Scientist: How does a small protein grip a site where oily side chains lie among charged ones along several helices? The target is an XRE-family helix-turn-helix transcriptional regulator from Fibrobacter, possibly just one domain of it.

Target sequence: MNIQAFLERTHQTGTELAAKLNVDGSAVSNWCKGKNTPKYTVCLQLLKMGAKIEEIFDEEAAETIKKDILTLQNTSKMTDSDCEEIVKRGMAKLLFQGNQTESNGI

Starting 74-residue minibinder: SMSPLEQFRQILRQEGPLAAFIFLAQQVQQGMRRRGLANARSEEEMLRAVSRVLDEDPELREMLREVTRAFRRQ

Structure prediction before any mutation:
């Protein structure tokens, strides 16, 4: 997770972002320190604001999602069912990693 | 008012397939919580829990089909 990079490229403070997201003023600082990660509803808001997946999720999860998308786009030989399995496995990895950080237990 | 499938389709249309995928993940997590499956201890156990929720909920399966097709079209 690299919310600090998002703040820098959008020229805003953590306090300004917290106000826009309607979250506690210390929440963004805690994300930057790695103490926790945003809930999925907040992650959706960040995406709507132009945040990148590598700015919201940890580096391993972000890389996995990006590789799965590239796989889905670059093979015409896979059935729809094979592609759905890739997406399902990516989801399981994302949700499992969320449990390890206690960020997405809701 | 709006069903989860209607909300998903709006997100997919307005925000794209990544945002719709995250919304679907949230719906599946809620489904796992309702079934007592949210405490998976490995990725494979989590995959089984995700699979069970999707197998038991036709609307979530439809969301999976739609987001997959959207990723393939990009």
């Amino acid at each position: 997770m690299n919310i600090q990079a998002f703040l820098e490229r959008t020229h805003q403070t953590g306090t300004e972002l917290a106000a826009k997201l309607n979250v506690d003023g210390s929440a963004v600082s805690n994300w930057c320190k790695g103490k926790n990660t945003p809930k999925y509803t907040v992650c959706l808001q960040l995406l709507k604001m132009g945040a990148k997946i590598e700015e919201i999720f940890d580096e391993e999860a972000a890389e996995t999602i990006k590789k799965d998308i590239l796989t889905l786009q670059n093979t015409s030989k896979m059935t729809d069912s094979d592609c759905e399995e890739i997406v399902k496995r990516g989801m399981a990895k994302l949700l499992f990693q969320g449990n390890q950080t206690e960020s997405n237990g809701i | 008012s709006m069903s989860p499938l209607e909300q998903f389709r709006q997100i997919l249309r307005q925000e794209g397939p990544l945002a719709a995928f995250i919304f679907l993940a949230q719906q599946v997590q809620q489904g796992m919580r309702r079934r007592g499956l949210a405490n998976a201890r490995s990725e494979e156990e989590m995959l089984r829990a995700v699979s069970r929720v999707l197998d038991e909920d036709p609307e979530l399966r439809e969301m999976l089909r739609e987001v997959t097709r959207a990723f393939r079209r990009q």

Colleague: It has to cover the nonpolar surface while leaving polar groups access to water or a partner. Every structure and binding outcome here comes from computation, not experiment.

Scientist: Do the binder substitutions p.Gln29Ala and p.Ser51Arg weaken the predicted interaction?

Colleague: No, it is essentially unaffected. In binder helix 2, position 29 trades target Tyr40 and Leu95 for Ile106. In helix 3, Arg51 replaces a hydrogen bond to target Lys88 with a salt bridge to Glu85, perhaps offset by repulsion from target Arg89.

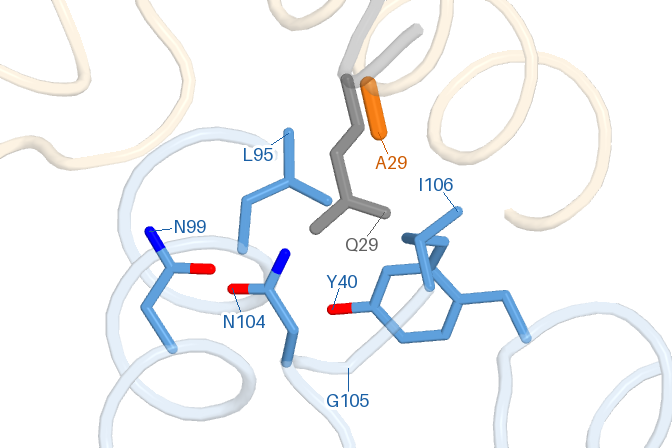
Binder p.Gln29Ala near target Tyr40, Leu95 and Ile106, with the old side chain gray, the new one orange and target residues blue. These views use one predicted model apiece and draw its polar contacts as dashes; the description keeps to bonds found in a majority of the models.

Scientist: Do p.Gln29Tyr, p.Ser51Ile and p.Leu64Ala make a better or a worse binder?

Colleague: Neither; predicted binding stays comparable. Tyr29 keeps target Leu95, Ile51 loses the hydrogen bond, and Ala64 in helix 4 lets go of target Glu84 and Val87. New contacts, including a salt bridge from binder Glu43 to target Lys93, may compensate.

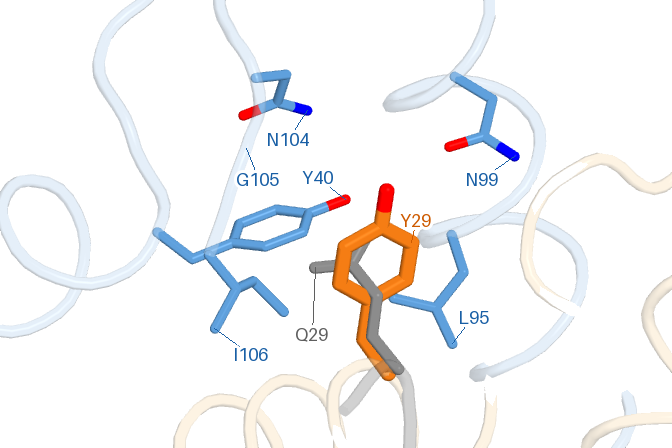
Binder p.Gln29Tyr near target Tyr40 and Leu95.

Scientist: Hypothetically, would p.Gln29Phe with p.Leu64Ile make binding worse or better?

Colleague: Neither, as modelled. Phe29 rests on target Leu95 without Tyr40, while Ile64 keeps target Val87 and exchanges Glu84 for Lys88.

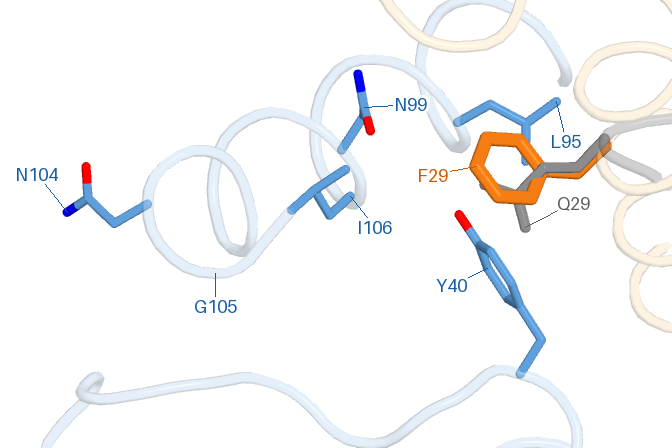
Binder p.Gln29Phe near target Tyr40 and Leu95.

Scientist: True or false: p.Leu18Met with p.Leu64Phe weakens predicted binding.

Colleague: False; it barely shifts. Met18 in helix 2 reaches beyond target Ile53 to Ile65 and Ile69, and Phe64 adds target Lys88. Touching more surface is apparently not enough.

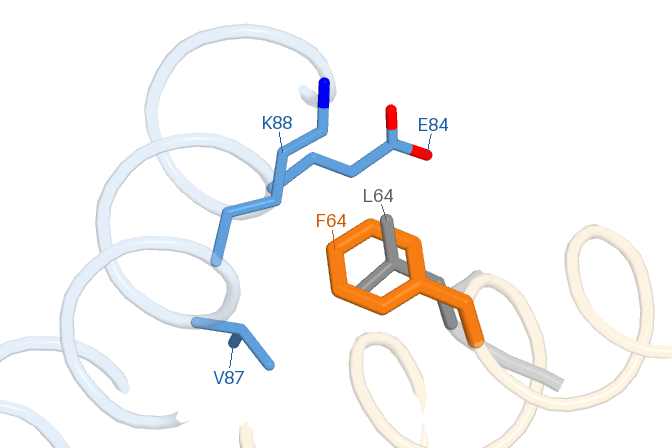
Binder p.Leu64Phe beside target Glu84, Val87 and Lys88.

Scientist: With p.Arg41Gly, p.Glu43Asn and p.Phe71Asn, is modelled binding tightened or loosened?

Colleague: Seemingly neither. Binder loop position 41 still only grazes target Phe96. Asn43 in helix 3 keeps that residue but loses target Lys93. In helix 4, Asn71 stays against target Leu72 and replaces packing against Ile69 with a hydrogen bond to its backbone.

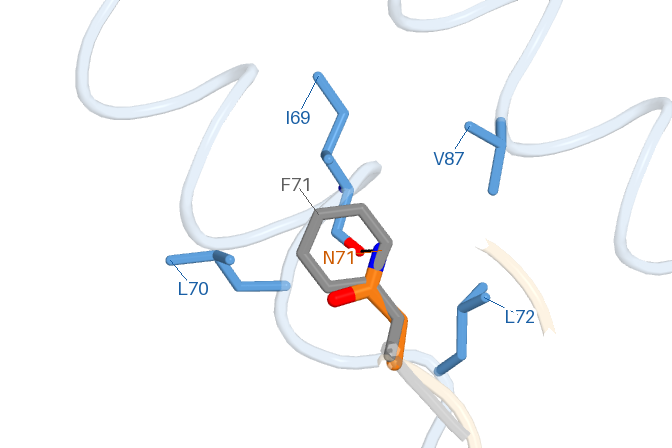
Binder p.Phe71Asn beside target Ile69 and Leu72.

Scientist: Do p.Leu18Met, p.Ser42Ile and p.Glu44Asp weaken the computed interaction?

Colleague: No, it is much the same. Met18 adds target Leu47, Ile65 and Ile69, while loop residue Ile42 remains peripheral. The shorter Asp44 in helix 3 loses the salt bridge to target Arg89, which seems dispensable.

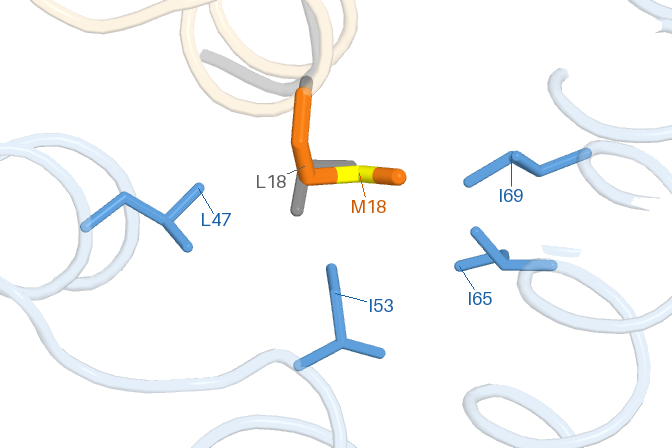
Binder p.Leu18Met among target Leu47, Ile53, Ile65 and Ile69.

Scientist: Is the binder better or worse with p.Met32Ile and p.Arg41Leu?

Colleague: Neither; the prediction is comparable. Before and after, position 32 in helix 2 merely brushes target Leu95, as position 41 does target Phe96. The starting sequence remains the best design so far.

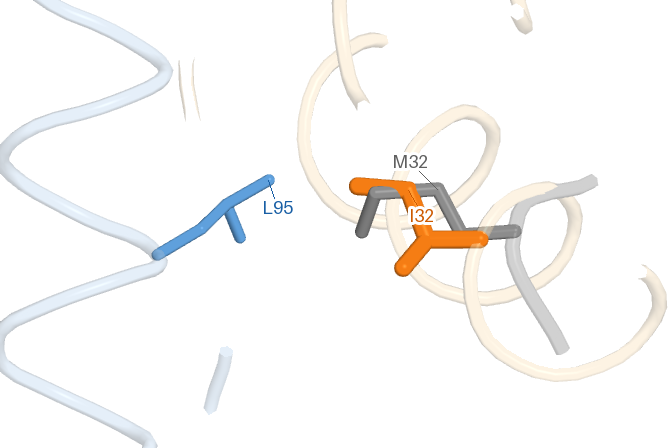
Binder p.Met32Ile near target Leu95.

Scientist: Would p.Phe21Tyr, p.Ala38Val and p.Val50Leu make binding worse or better?

Colleague: Better, by prediction, and all three carry forward. Tyr21 in helix 2 keeps target Val87 and Met91, adds Ile65 and Leu94, and hydrogen-bonds to the Met91 backbone, which a phenylalanine ring cannot do. The longer Leu50 in helix 3 also reaches target Met91, while loop residue Val38 loses a backbone hydrogen bond to target Asn99. This variant cannot divide the credit.

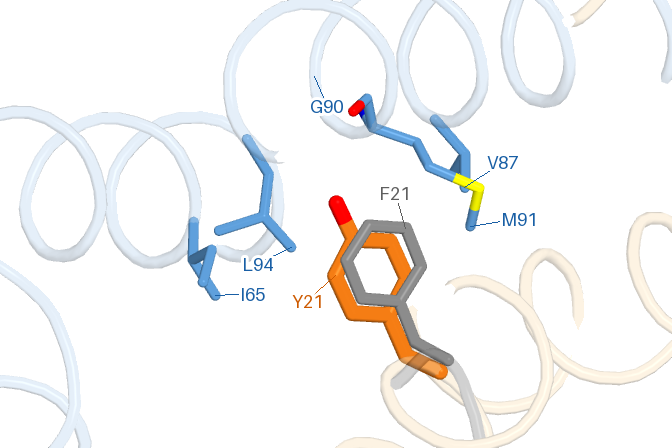
Binder p.Phe21Tyr among target Ile65, Val87, Met91 and Leu94.

Scientist: True or false: adding p.Glu15Tyr and p.Gln29Glu weakens predicted binding.

Colleague: False, it strengthens, and both join the best design so far. Tyr15 in helix 1 lies against target Lys48, as glutamate does, and Glu29 leaves target Tyr40 and scarcely meets Leu95. These contacts do not explain the gain.

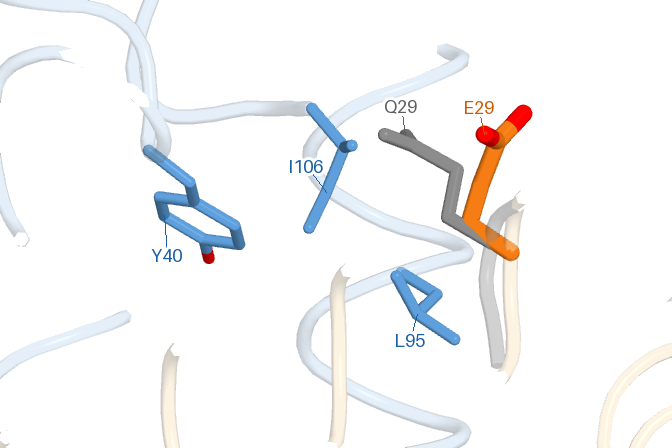
Binder p.Gln29Glu near target Tyr40, Leu95 and Ile106.

Scientist: With p.Leu18Ile and p.Tyr21Phe, is modelled binding tightened or loosened?

Colleague: Greatly loosened, by the look of it, so neither is kept. Ile18 trades target Leu47 for Ile65 and Ile69. Phe21 loses target Leu94 and the hydrogen bond to the Met91 backbone. The missing hydroxyl is a plausible cause, though the substitutions come together.

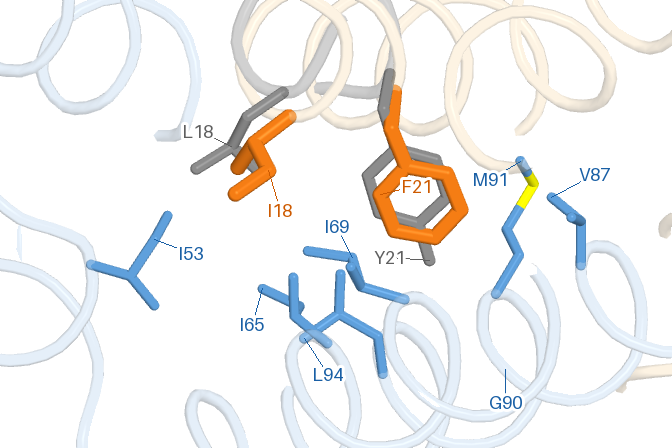
Binder p.Tyr21Phe and p.Leu18Ile among target Ile53, Ile65, Val87 and Met91.

Scientist: Do p.Leu18Ile, p.Met46Tyr and p.Thr68Ser weaken the predicted interaction?

Colleague: No, it is essentially unchanged, and none carries forward. Ile18 keeps target Leu47 this time. Tyr46 in helix 3 preserves methionine's packing and hydrogen-bonds to target Asn99, while Ser68 in helix 4, a methyl group smaller, loses target Val87. Tolerance of Ile18 here points toward p.Tyr21Phe as the previous variant's problem.

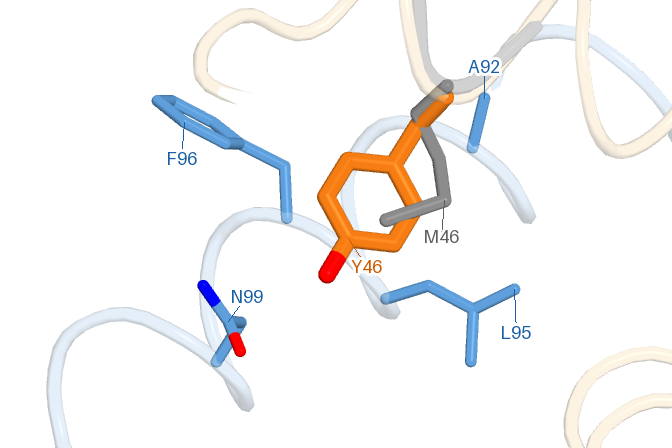
Binder p.Met46Tyr beside target Ala92, Leu95, Phe96 and Asn99.

Scientist: Do p.Ile22Trp and p.Arg65Tyr give a better or a worse binder?

Colleague: A far worse one, as computed. Ile22 in helix 2 fits among target Tyr40, Leu44, Leu47 and Phe57. Tryptophan reaches target Leu94 but loses Leu44 and Leu47, and binder Tyr15, Phe23 and Gln26 lose contacts too. Position 65 in helix 4 is marginal either way, so I suspect the bulky indole disrupts the fit.

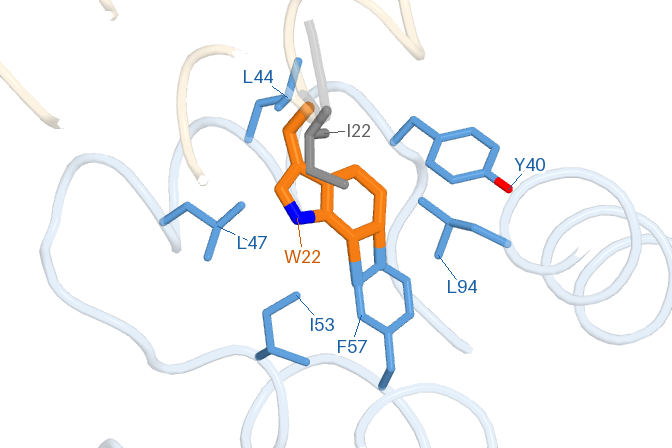
Binder p.Ile22Trp among target Tyr40, Leu44, Leu47 and Phe57.

Scientist: Hypothetically, would p.Ala25Phe with p.Leu50Thr make binding worse or better?

Colleague: Better in the prediction, making this the best design so far. Ala25 in helix 2 meets only target Met91, whereas phenylalanine also spans Tyr40, Leu94 and Leu95, plausibly filling spare hydrophobic space. The smaller Thr50 largely withdraws from the interface, and binder Tyr21 gains a hydrogen bond to the target Val87 backbone. Either substitution could contribute.

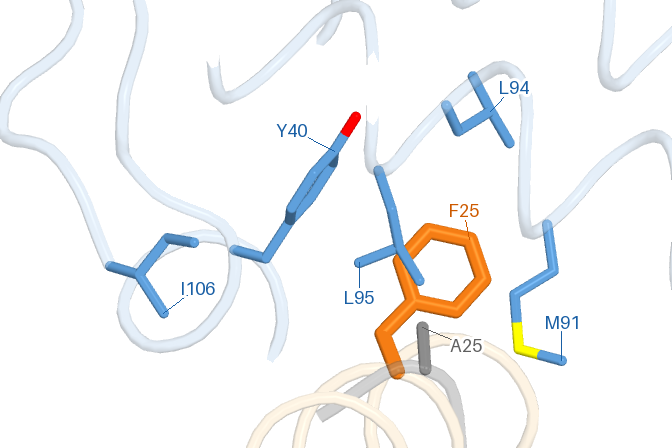
Binder p.Ala25Phe among target Tyr40, Met91, Leu94 and Leu95.

Scientist: True or false: p.Tyr21Phe, p.Phe25Ala and p.Arg72Ala weaken predicted binding.

Colleague: True, it becomes much weaker. Position 21 loses its hydrogen bonds to the target backbone, and position 25 retains only target Met91. In helix 4, Ala72 gives up arginine's salt bridge to target Asp80, its hydrogen bond to the Thr75 backbone and its packing against Leu72 and Cys83. Any of these losses might matter.

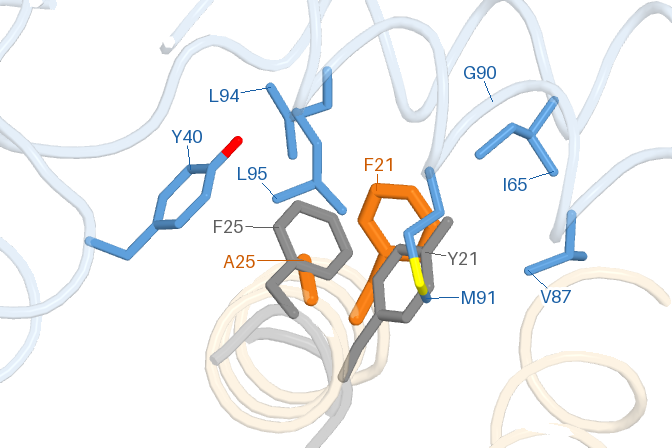
Binder p.Tyr21Phe and p.Phe25Ala among target Tyr40, Ile65, Val87 and Met91.

Scientist: With p.Tyr21Phe and p.Leu54Gln, is computed binding tightened or loosened?

Colleague: Loosened, it appears. Phe21 still lies against target Val87 and Met91 but cannot hydrogen-bond to their backbone. Polar Gln54 in helix 3 also gives up leucine's packing against target Lys88, so the hydroxyl may not be the whole explanation.

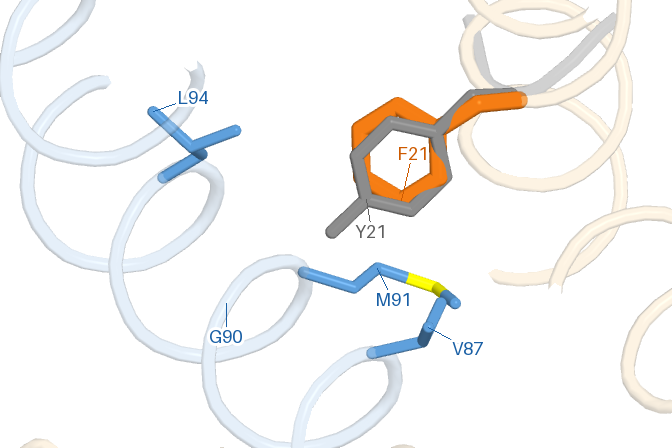
Binder p.Tyr21Phe beside target Val87, Gly90, Met91 and Leu94.

Scientist: Do p.Tyr15Asp and p.Arg72Tyr weaken the modelled interaction?

Colleague: Yes, severely. Asp15 gains a salt bridge to target Lys48, but Tyr72 keeps only target Cys83, losing Leu72, Thr75 and Asp80. A neutral ring probably cannot replace arginine's long, charged arm. Binder Tyr21 also loses its hydrogen bonds, suggesting a wider shift in the fit.

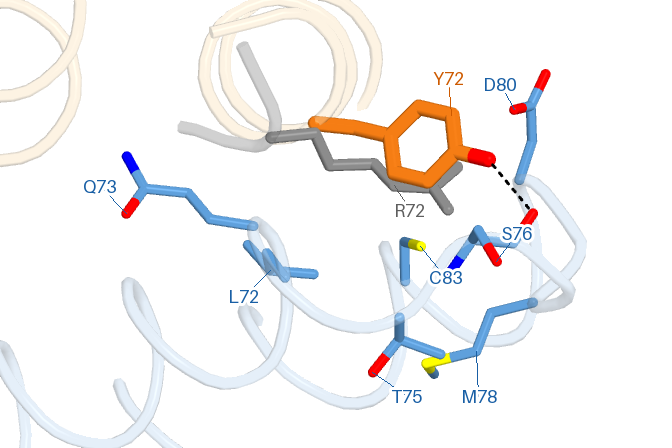
Binder p.Arg72Tyr near target Leu72, Thr75, Asp80 and Cys83.

Scientist: How about p.Phe23Tyr, p.Glu29Phe and p.Glu43Gln: a better or a worse binder?

Colleague: Neither; it is predicted to stay comparable, and none is kept. Tyr23 in helix 2 holds target Leu44, and Phe29 adds target Leu95. Gln43 preserves packing against target Lys93 and Phe96, so a negative charge there appears unnecessary.

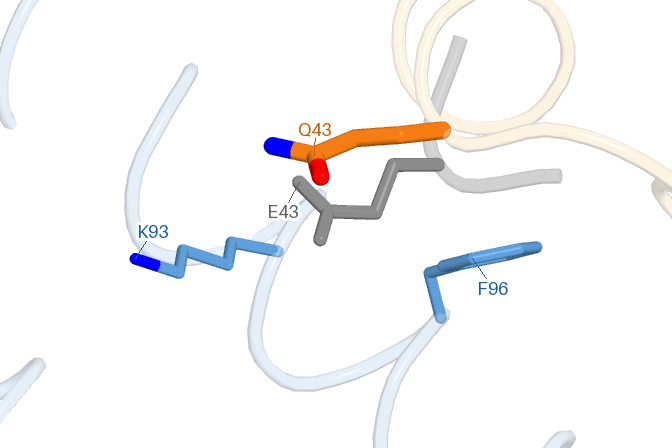
Binder p.Glu43Gln beside target Lys93 and Phe96.

Scientist: Would p.Leu18Asp with p.Arg41Tyr make binding worse or better?

Colleague: Far worse, by prediction. Leu18 nestles among target Leu47, Ile53 and Ile65; aspartate keeps only Ile53, and binder Tyr21 loses its hydrogen bonds. Tyr41 just skims target Phe96, like the other residues tried there. The likelier cause is the cost of placing a carboxylate among oily side chains.

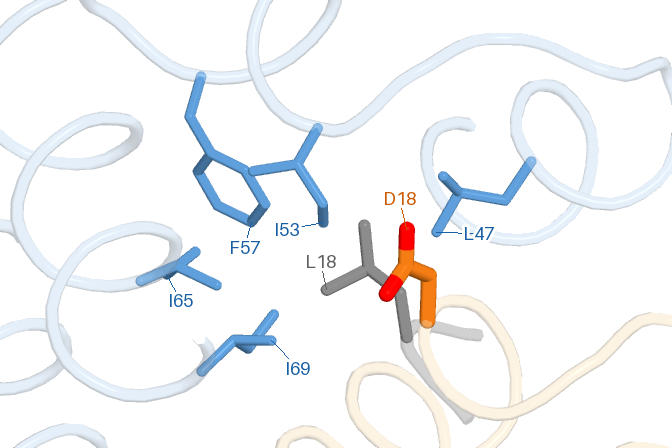
Binder p.Leu18Asp among target Leu47, Ile53 and Ile65.

Scientist: True or false: p.Tyr21Phe with p.Phe25Ala weakens predicted binding.

Colleague: True, it becomes weaker. Phe21 lacks the hydrogen bonds to the target backbone, and Ala25 loses target Tyr40, Leu94 and Leu95. The earlier variant differing only by p.Arg72Ala falls further, which supports a contribution from binder Arg72 itself.

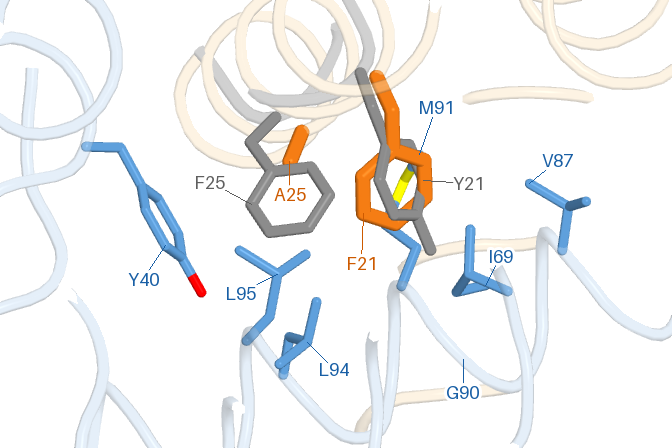
Binder p.Tyr21Phe and p.Phe25Ala among target Tyr40, Met91, Leu94 and Leu95.

Scientist: Which design comes out best overall?

Colleague: The one carrying p.Glu15Tyr, p.Phe21Tyr, p.Ala25Phe, p.Gln29Glu, p.Ala38Val and p.Val50Thr. It is predicted to bind far better than the start, with a confidently modelled interface.

Its sequence: SMSPLEQFRQILRQYGPLAAYIFLFQQVEQGMRRRGLVNARSEEEMLRATSRVLDEDPELREMLREVTRAFRRQ

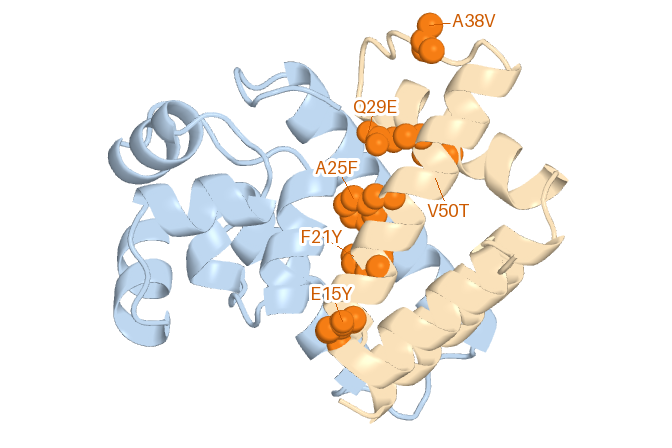
The whole final complex, with the target pale blue, the binder pale orange and side chains that differ from the start as orange spheres.

Scientist: So what does this target want from a binder?

Colleague: The predictions favor a closely fitted hydrophobic face on binder helix 2. That means a nonpolar side chain at 18, where leucine, methionine and isoleucine can all serve, a compact isoleucine at 22, and phenylalanine at 25, seen together with threonine at 50. At 21 they favor tyrosine, whose ring lies against target Val87 and Met91 while its hydroxyl reaches their backbone. Every variant returning it to phenylalanine fares worse, although none changes it alone.

On helix 4 they favor Arg72, which combines packing with a salt bridge to target Asp80. Binder Met46, Leu47 and Leu54 on helix 3 supply further nonpolar contact, though their individual worth is untested. Binder positions 29, 41, 43, 51 and 64 appear permissive, and the benefit of Tyr15 remains uncertain.

As far as these combined substitutions show, the things to avoid are a negative charge at 18, a bulky ring at 22, removing the hydroxyl at 21, shrinking Phe25, and replacing Arg72 with a neutral side chain.